User: The target is the DNA-binding response regulator SaeR, from Bacillota.

Target sequence: MDKNKRETLVNGKRIDLTIKEFDLLWLLASENKRVFSKSELLERVWGYEYDGDANTINVHIFHLREKLQVSDDVPVFIKTVWGLGYKFEMEVTE

Starting minibinder: SLSIKEKKEIVEAAFRKFLNEAKQAMLEALKAAKGSKKKIREVQNLSIDAAIKAYQMVAKAVKKGKNISPKKIAKRLKKLLKKFKKELRKALQ

In silico complex, binder last:
Amino acid sequence: MDKNKRETLVNGKRIDLTIKEFDLLWLLASENKRVFSKSELLERVWGYEYDGDANTINVHIFHLREKLQVSDDVPVFIKTVWGLGYKFEMEVTE
Amino acid sequence: SLSIKEKKEIVEAAFRKFLNEAKQAMLEALKAAKGSKKKIREVQNLSIDAAIKAYQMVAKAVKKGKNISPKKIAKRLKKLLKKFKKELRKALQ
């Protein structure tokens, strides 16, 4: 079995990764504190005809967070709501 | 004088405005880059980089709460947007 051909590629997705990350940030930031389900994020960012799985959202959120948080000086505004989805929430710790 | 909550809300609105304008500029640049995978990739990378820089600027400002100047942050975001648009034009050459 050729391990070099066992890639986790979805048709066209590699080309769109940075656009999808931008659109996720844009969408999540558009409604502060609103919880977006994984299904809703898939529909709004990938469209109704997307045939991949919901894990696509988790992978993209992981990469987006990684890019957004380059140091512990940068608070994380993209929050996981376990069992439900993701939200954007700006918090100030006093 | 503005409360911490009011200052945060102004900064958040400035960030949303930045993202909306950056998205429009990115979409226009992608249309102009049509037919070139290299230009499309460069436009995409410039766009997410601009969004990350704007996010980090806003995140650091909100973390400092009381010492935020919402006008200063809005000016910085506007300057970042202008630089981003210039980079997009250069990438399309």

All structures and binding effects here are model predictions, so experiments might show something different.

What happens with binder substitutions Arg16 to Lys and Lys60 to Arg?

Model: This mutant comes out ahead in the prediction and becomes the baseline. In the first helix, Lys16 keeps arginine's contacts with target Ala29 and Ser30. In the second, Lys60 has no stable partner, whereas Arg60 lies against target Asp73 and Val74, taking over the Asp73 salt bridge from binder Lys63. That added contact may help, though neither substitution is tested alone.

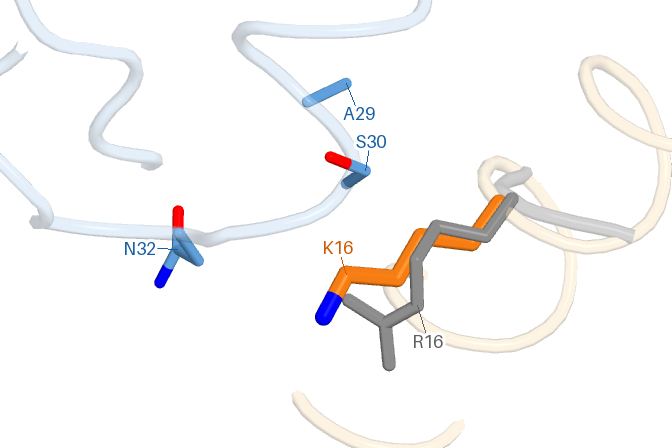
Binder Arg16 to Lys near target Ala29, Ser30 and Asn32, with the old side chain gray, the new one orange and target residues blue. Throughout, dashed lines are the polar contacts of just the one model drawn; the text follows the consensus of the predictions, so the two can differ.

User: What about Asn20 to Gln with Tyr55 to Asn?

Model: It falls far behind in the prediction, with no reliable placement on the target. In the baseline, binder Asn20 hydrogen-bonds to target Trp26. Binder Tyr55 nestles among target Leu68, Val74, Phe77 and Phe88 and hydrogen-bonds to the backbone of Pro75 and Phe77. Asparagine is probably too short and polar to fill that space.

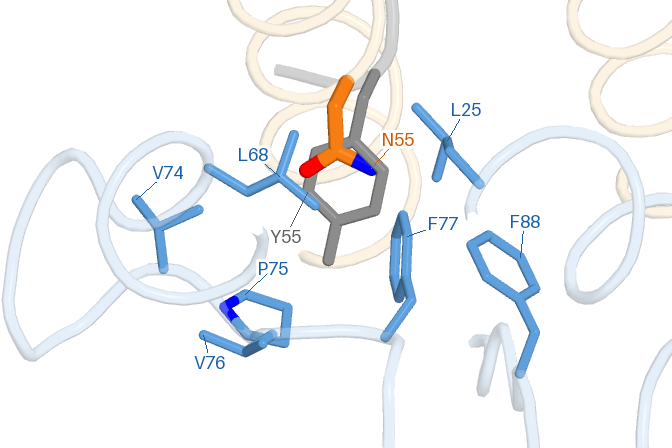
Binder Tyr55 to Asn, with target Leu68, Val74, Pro75, Phe77 and Phe88.

User: And Ile40 to Pro with Ala51 to Arg?

Model: The prediction puts it far behind, again without a trustworthy binding position. Binder Ile40 only grazes target Ile15, but proline could disrupt the second helix. Binder Ala51 sits against target Phe22, where a long, charged arginine may not fit. Either could be responsible.

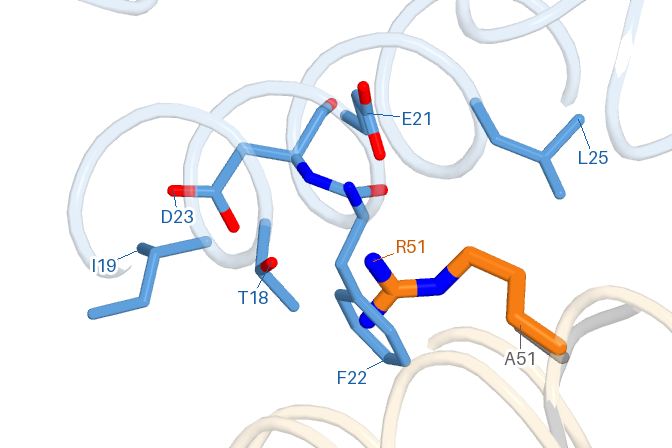
Binder Ala51 to Arg, overlaid on the baseline pose, near target Thr18, Glu21, Phe22 and Leu25.

User: How do Glu12 to Ala and Lys17 to Asn fare?

Model: They come out ahead in the prediction, and both carry into the new baseline. Binder Glu12 touches target Asn32 and Met90, while Ala12 keeps only Met90. Position 17 has no lasting contact either way. Nearby, binder Val11 reaches target Met90, and binder Lys8 trades a backbone hydrogen bond and an awkward closeness to target Lys33 for a salt bridge with target Glu91, although binder Lys5 now approaches that same positive charge. Removing glutamate may let the helix settle against the greasy methionine, but the pair shares the credit.

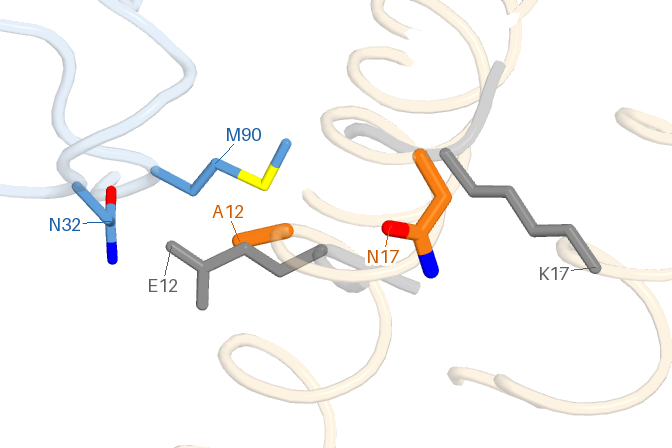
Binder Glu12 to Ala and Lys17 to Asn, with target Asn32 and Met90.

User: What do Asn20 to Asp and Asp49 to Ser do?

Model: The mutant is about level in the prediction, so the baseline stays. Like asparagine, binder Asp20 hydrogen-bonds to target Trp26, whose ring nitrogen can donate to either. Binder position 49 has no regular partner before or after. Binder Lys16 loses its hydrogen bond to the target Ser30 backbone at no evident cost.

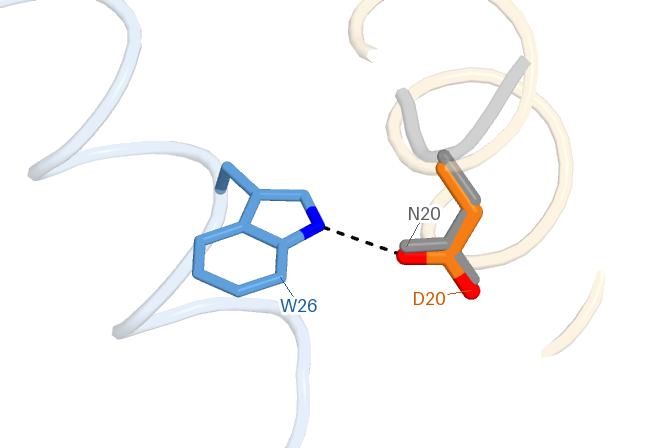
Binder Asn20 to Asp beside target Trp26.

User: What about Ala12 to Val with Ile52 to His?

Model: That pair lands far behind in the prediction. Binder Val12 still touches target Met90. His52, however, leaves target Lys67 and Leu68, where isoleucine rests, and meets target Ile15, hydrogen-bonding to its backbone. Binder Phe15 also loses target Leu25, and the Lys8 salt bridge goes. The new polar bond seems a poor trade for hydrophobic fit.

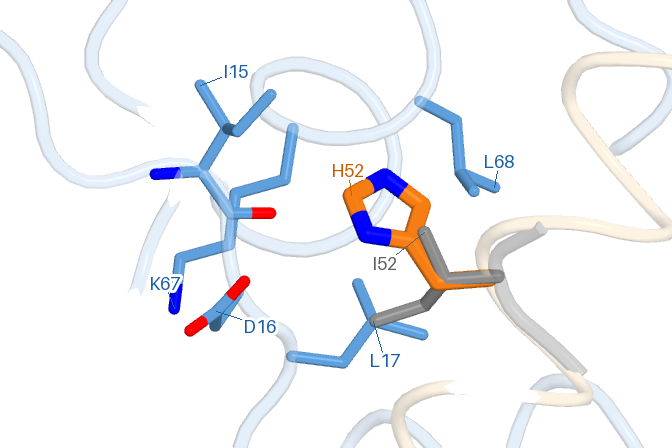
Binder Ile52 to His, with the old binder overlaid on the new pose, among target Ile15, Leu17, Lys67 and Leu68.

User: And Asn20 to Gln with Val62 to Phe?

Model: This one comes out behind in the prediction. The longer binder Gln20 only brushes target Trp26, without the hydrogen bond. Binder Phe62 keeps valine's contact with target Phe77 and adds Met90, but binder Val11 loses Met90 and Lys8 loses its salt bridge. The ring may crowd the first helix. Since this mutant still docks, Tyr55 to Asn probably drives the earlier collapse involving Gln20.

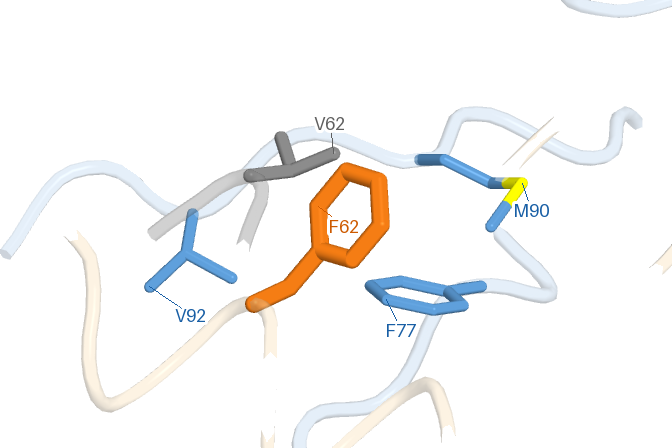
Binder Val62 to Phe near target Phe77, Met90 and Val92.

User: How does Phe15 to Tyr with Ile52 to Glu do?

Model: It trails far behind in the prediction. Binder Tyr15 retains target Ala29, Phe88 and Met90 but loses Leu25, perhaps because its hydroxyl suits this oily patch poorly. Binder Glu52 moves from target Lys67 and Leu68 to Ile15 and Leu17, bringing charge to hydrophobic neighbors. Binder Leu19 also loses target Leu25, and Asn20 its hydrogen bond, so the disturbance spreads.

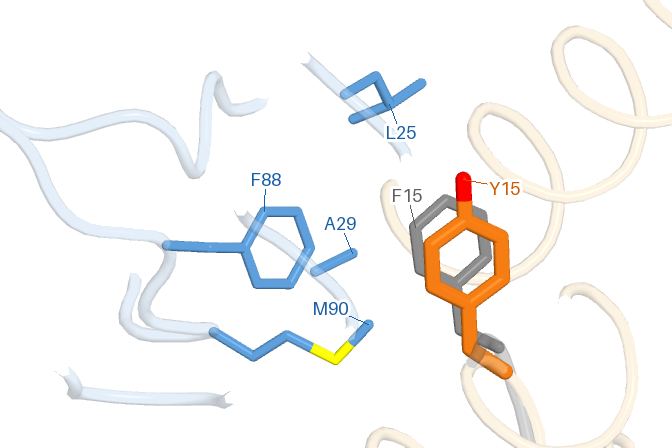
Binder Phe15 to Tyr among target Leu25, Ala29, Phe88 and Met90.

User: What about Ser47 to Gly and Val58 to Ile?

Model: The prediction shows little change. Binder Gly47 keeps only a trace of serine's contact with target Phe22, though binder Leu19 now reaches that ring. Binder Ile58 skims target Phe88 and Met90, where valine rests on Met90, and binder Phe15 loses Met90. Both sites appear to allow modest changes in size.

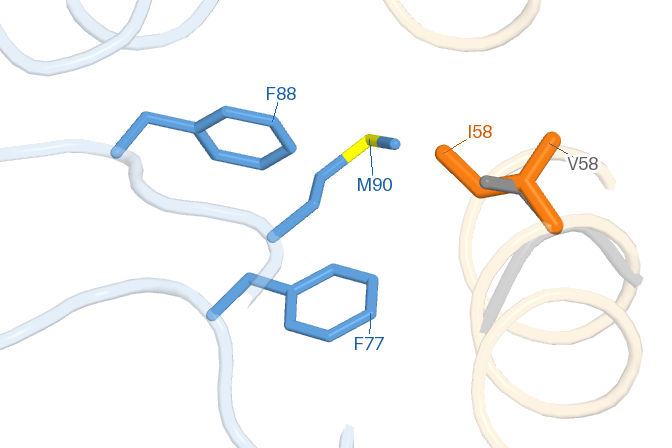
Binder Val58 to Ile near target Phe77, Phe88 and Met90.

User: And Asn20 to Asp with Gln44 to Glu?

Model: They roughly tie with the baseline in the prediction. Binder Asp20 again preserves the hydrogen bond to target Trp26. Binder Glu44 keeps glutamine's contact with target Ile19 but drops Ile15, suggesting that this contact matters little.

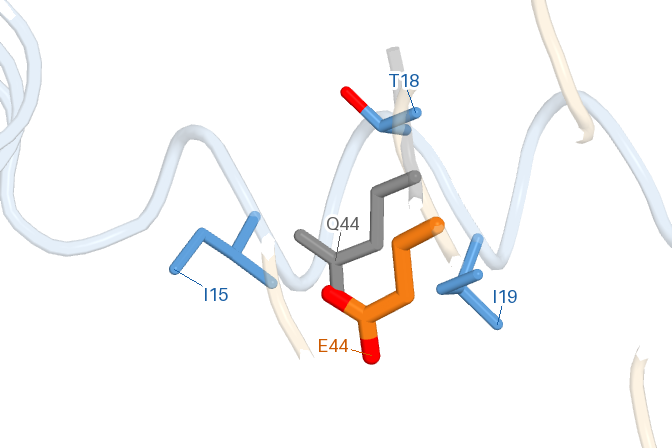
Binder Gln44 to Glu beside target Ile15, Thr18 and Ile19.

User: What happens with Ile52 to Val and Ala59 to Arg?

Model: The mutant comes out far behind in the prediction, and the binder shifts on the target. Binder Ala59 fits closely against target Pro75 and Phe77. Arg59 keeps Phe77 and gains a salt bridge to target Asp72 and a hydrogen bond to the Val74 backbone, but its bulk may force the move. Binder Val52 swaps target Lys67 and Leu68 for Ile15 and Leu17, while binder Phe15 and Leu19 both lose target Leu25.

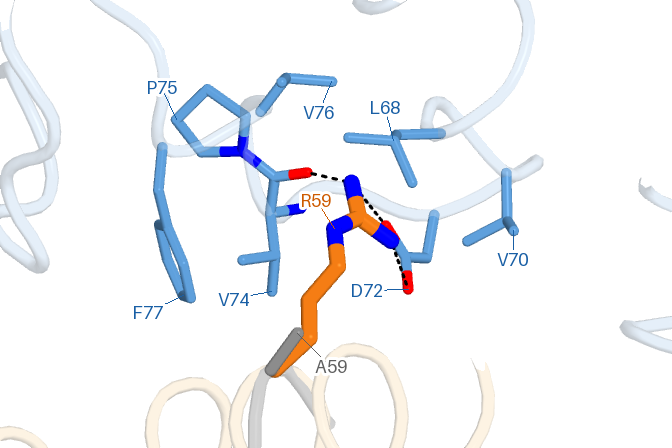
Binder Ala59 to Arg, with the old binder overlaid on the new pose, near target Asp72, Val74, Pro75 and Phe77.

User: How about Gln44 to Ala with Arg60 to Tyr?

Model: It stays about even in the prediction. Binder Ala44 touches target Thr18 and Ile19 instead of Ile15 and Ile19. Binder Tyr60 still lies along target Asp73 and Val74, replacing the salt bridge with hydrogen bonds to Ser71 and Asp73. This loop apparently accepts a large polar side chain without a positive charge.

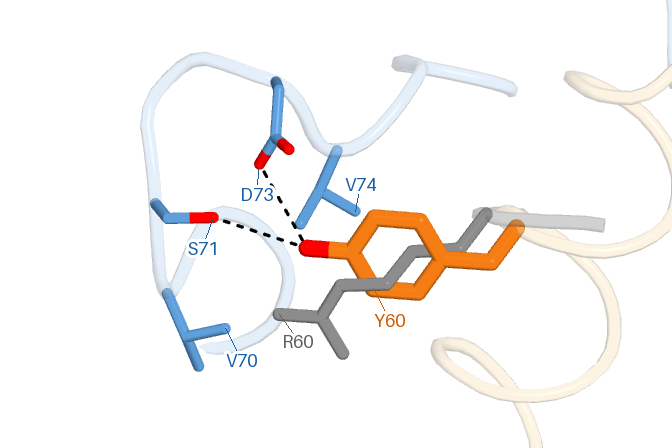
Binder Arg60 to Tyr near target Val70, Ser71, Asp73 and Val74.

User: And Gln44 to Glu with Ser47 to Ala?

Model: Little separates it from the baseline in the prediction. Binder Glu44 here keeps both target Ile15 and Ile19, and binder Ala47 meets target Phe22 just as serine does. The serine hydroxyl seems dispensable.

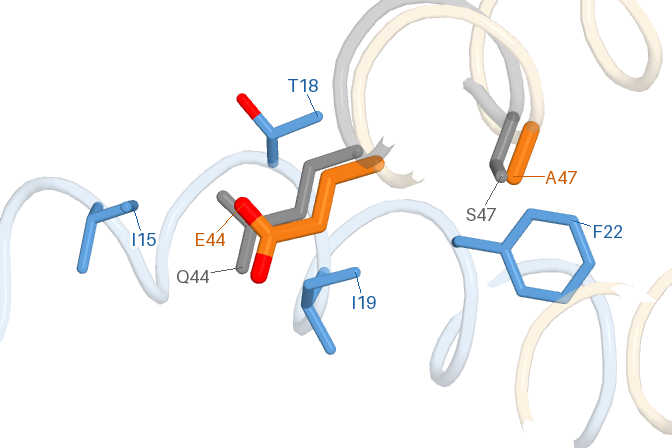
Binder Gln44 to Glu and Ser47 to Ala, with target Ile15, Thr18, Ile19 and Phe22.

User: What do Lys23 to Leu and Gln56 to Gly do?

Model: They put the mutant far behind in the prediction. Binder Leu23 still touches target Phe22 and Trp26 but cannot form lysine's salt bridge with target Asp23. Binder Gly56 gives up glutamine's hydrogen bond to the target Leu68 backbone and its contact with Val74, and may loosen the helix. Binder Met26 also loses target Phe22. These effects cannot be separated.

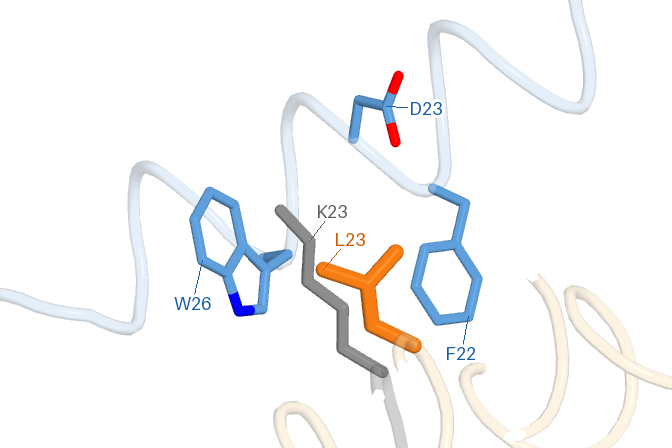
Binder Lys23 to Leu beside target Phe22, Asp23 and Trp26.

User: What about Val62 to Met with Lys63 to Asn?

Model: In the prediction, it ends up far behind. Binder Met62 adds target Met90 to its Phe77 contact, and, as with Phe62, binder Val11 loses Met90 and Lys8 its salt bridge. Binder Lys63 spans target Asp73, Pro75 and Val92 and hydrogen-bonds to the Asp72 backbone. The shorter Asn63 keeps only Pro75 and a backbone bond to Asp73. Crowding and lost reach may both contribute.

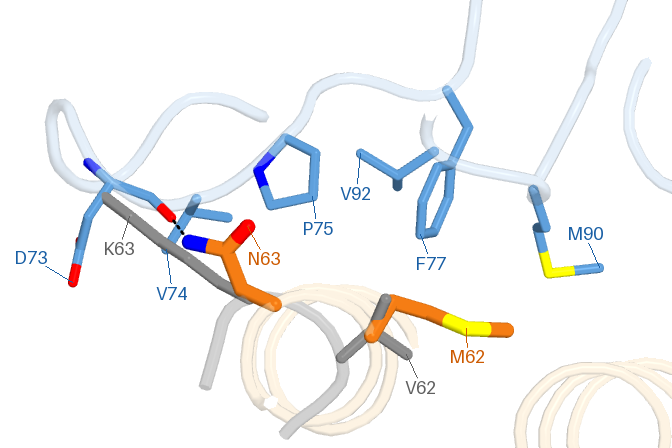
Binder Val62 to Met and Lys63 to Asn, with the old binder overlaid on the new pose, near target Asp73, Pro75, Phe77, Met90 and Val92.

User: And Ala22 to Ile with Tyr55 to Arg?

Model: The prediction leaves it far behind, with no dependable docking arrangement. Binder Ala22 lies against target Phe22, where isoleucine may be too bulky. Binder Arg55 would bring charge into tyrosine's hydrophobic site by target Leu68, Phe77 and Phe88. Both Tyr55 replacements accompany an uncertain pose, which suggests an anchor, though neither is tested alone.

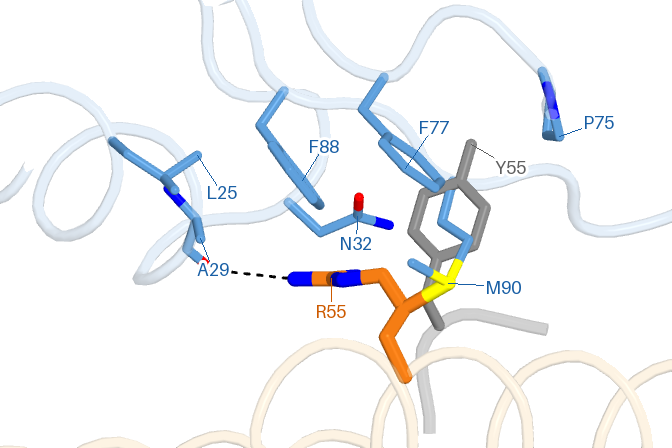
Binder Tyr55 to Arg near target Leu25, Pro75, Phe77, Phe88 and Met90.

User: Which design is best overall, and what does this target want?

Model: The best carries Glu12 to Ala, Arg16 to Lys, Lys17 to Asn and Lys60 to Arg. It comes out far ahead of the start in the prediction, with a confidently modelled interface.

Final sequence: SLSIKEKKEIVAAAFKNFLNEAKQAMLEALKAAKGSKKKIREVQNLSIDAAIKAYQMVARAVKKGKNISPKKIAKRLKKLLKKFKKELRKALQ

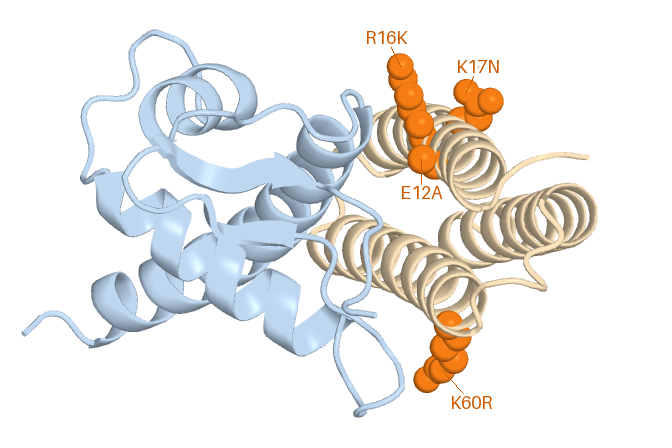
The whole final complex, with the target pale blue, the binder pale orange and side chains that differ from the start as orange spheres.

The predictions favor two helices covering a hydrophobic surface, though paired substitutions make individual roles inferences. Binder Tyr55 supplies an aromatic ring and hydrogen bonds by target Phe77 and Phe88. Binder Phe15 and Leu19 cover target Leu25, and binder Ile52 fits target Lys67 and Leu68; every mutant replacing it falls far behind. Small side chains appear preferred at binder Ala22 and Ala51 against target Phe22, at Ala59 and Val62 against target Phe77, and at Ala12 against target Met90.

Around that core, the predictions favor binder Lys23 pairing with target Asp23, Asn or Asp at binder position 20 for target Trp26, and Gln56, Lys63 and Arg or Tyr at 60 along the target's Leu68 to Pro75 stretch. Binder positions 44, 47, 49 and 58 tolerate the changes tried. The predictions discourage charge in the hydrophobic core, bulk at the snug sites, proline within a helix, and new polar contacts gained at the expense of the original fit.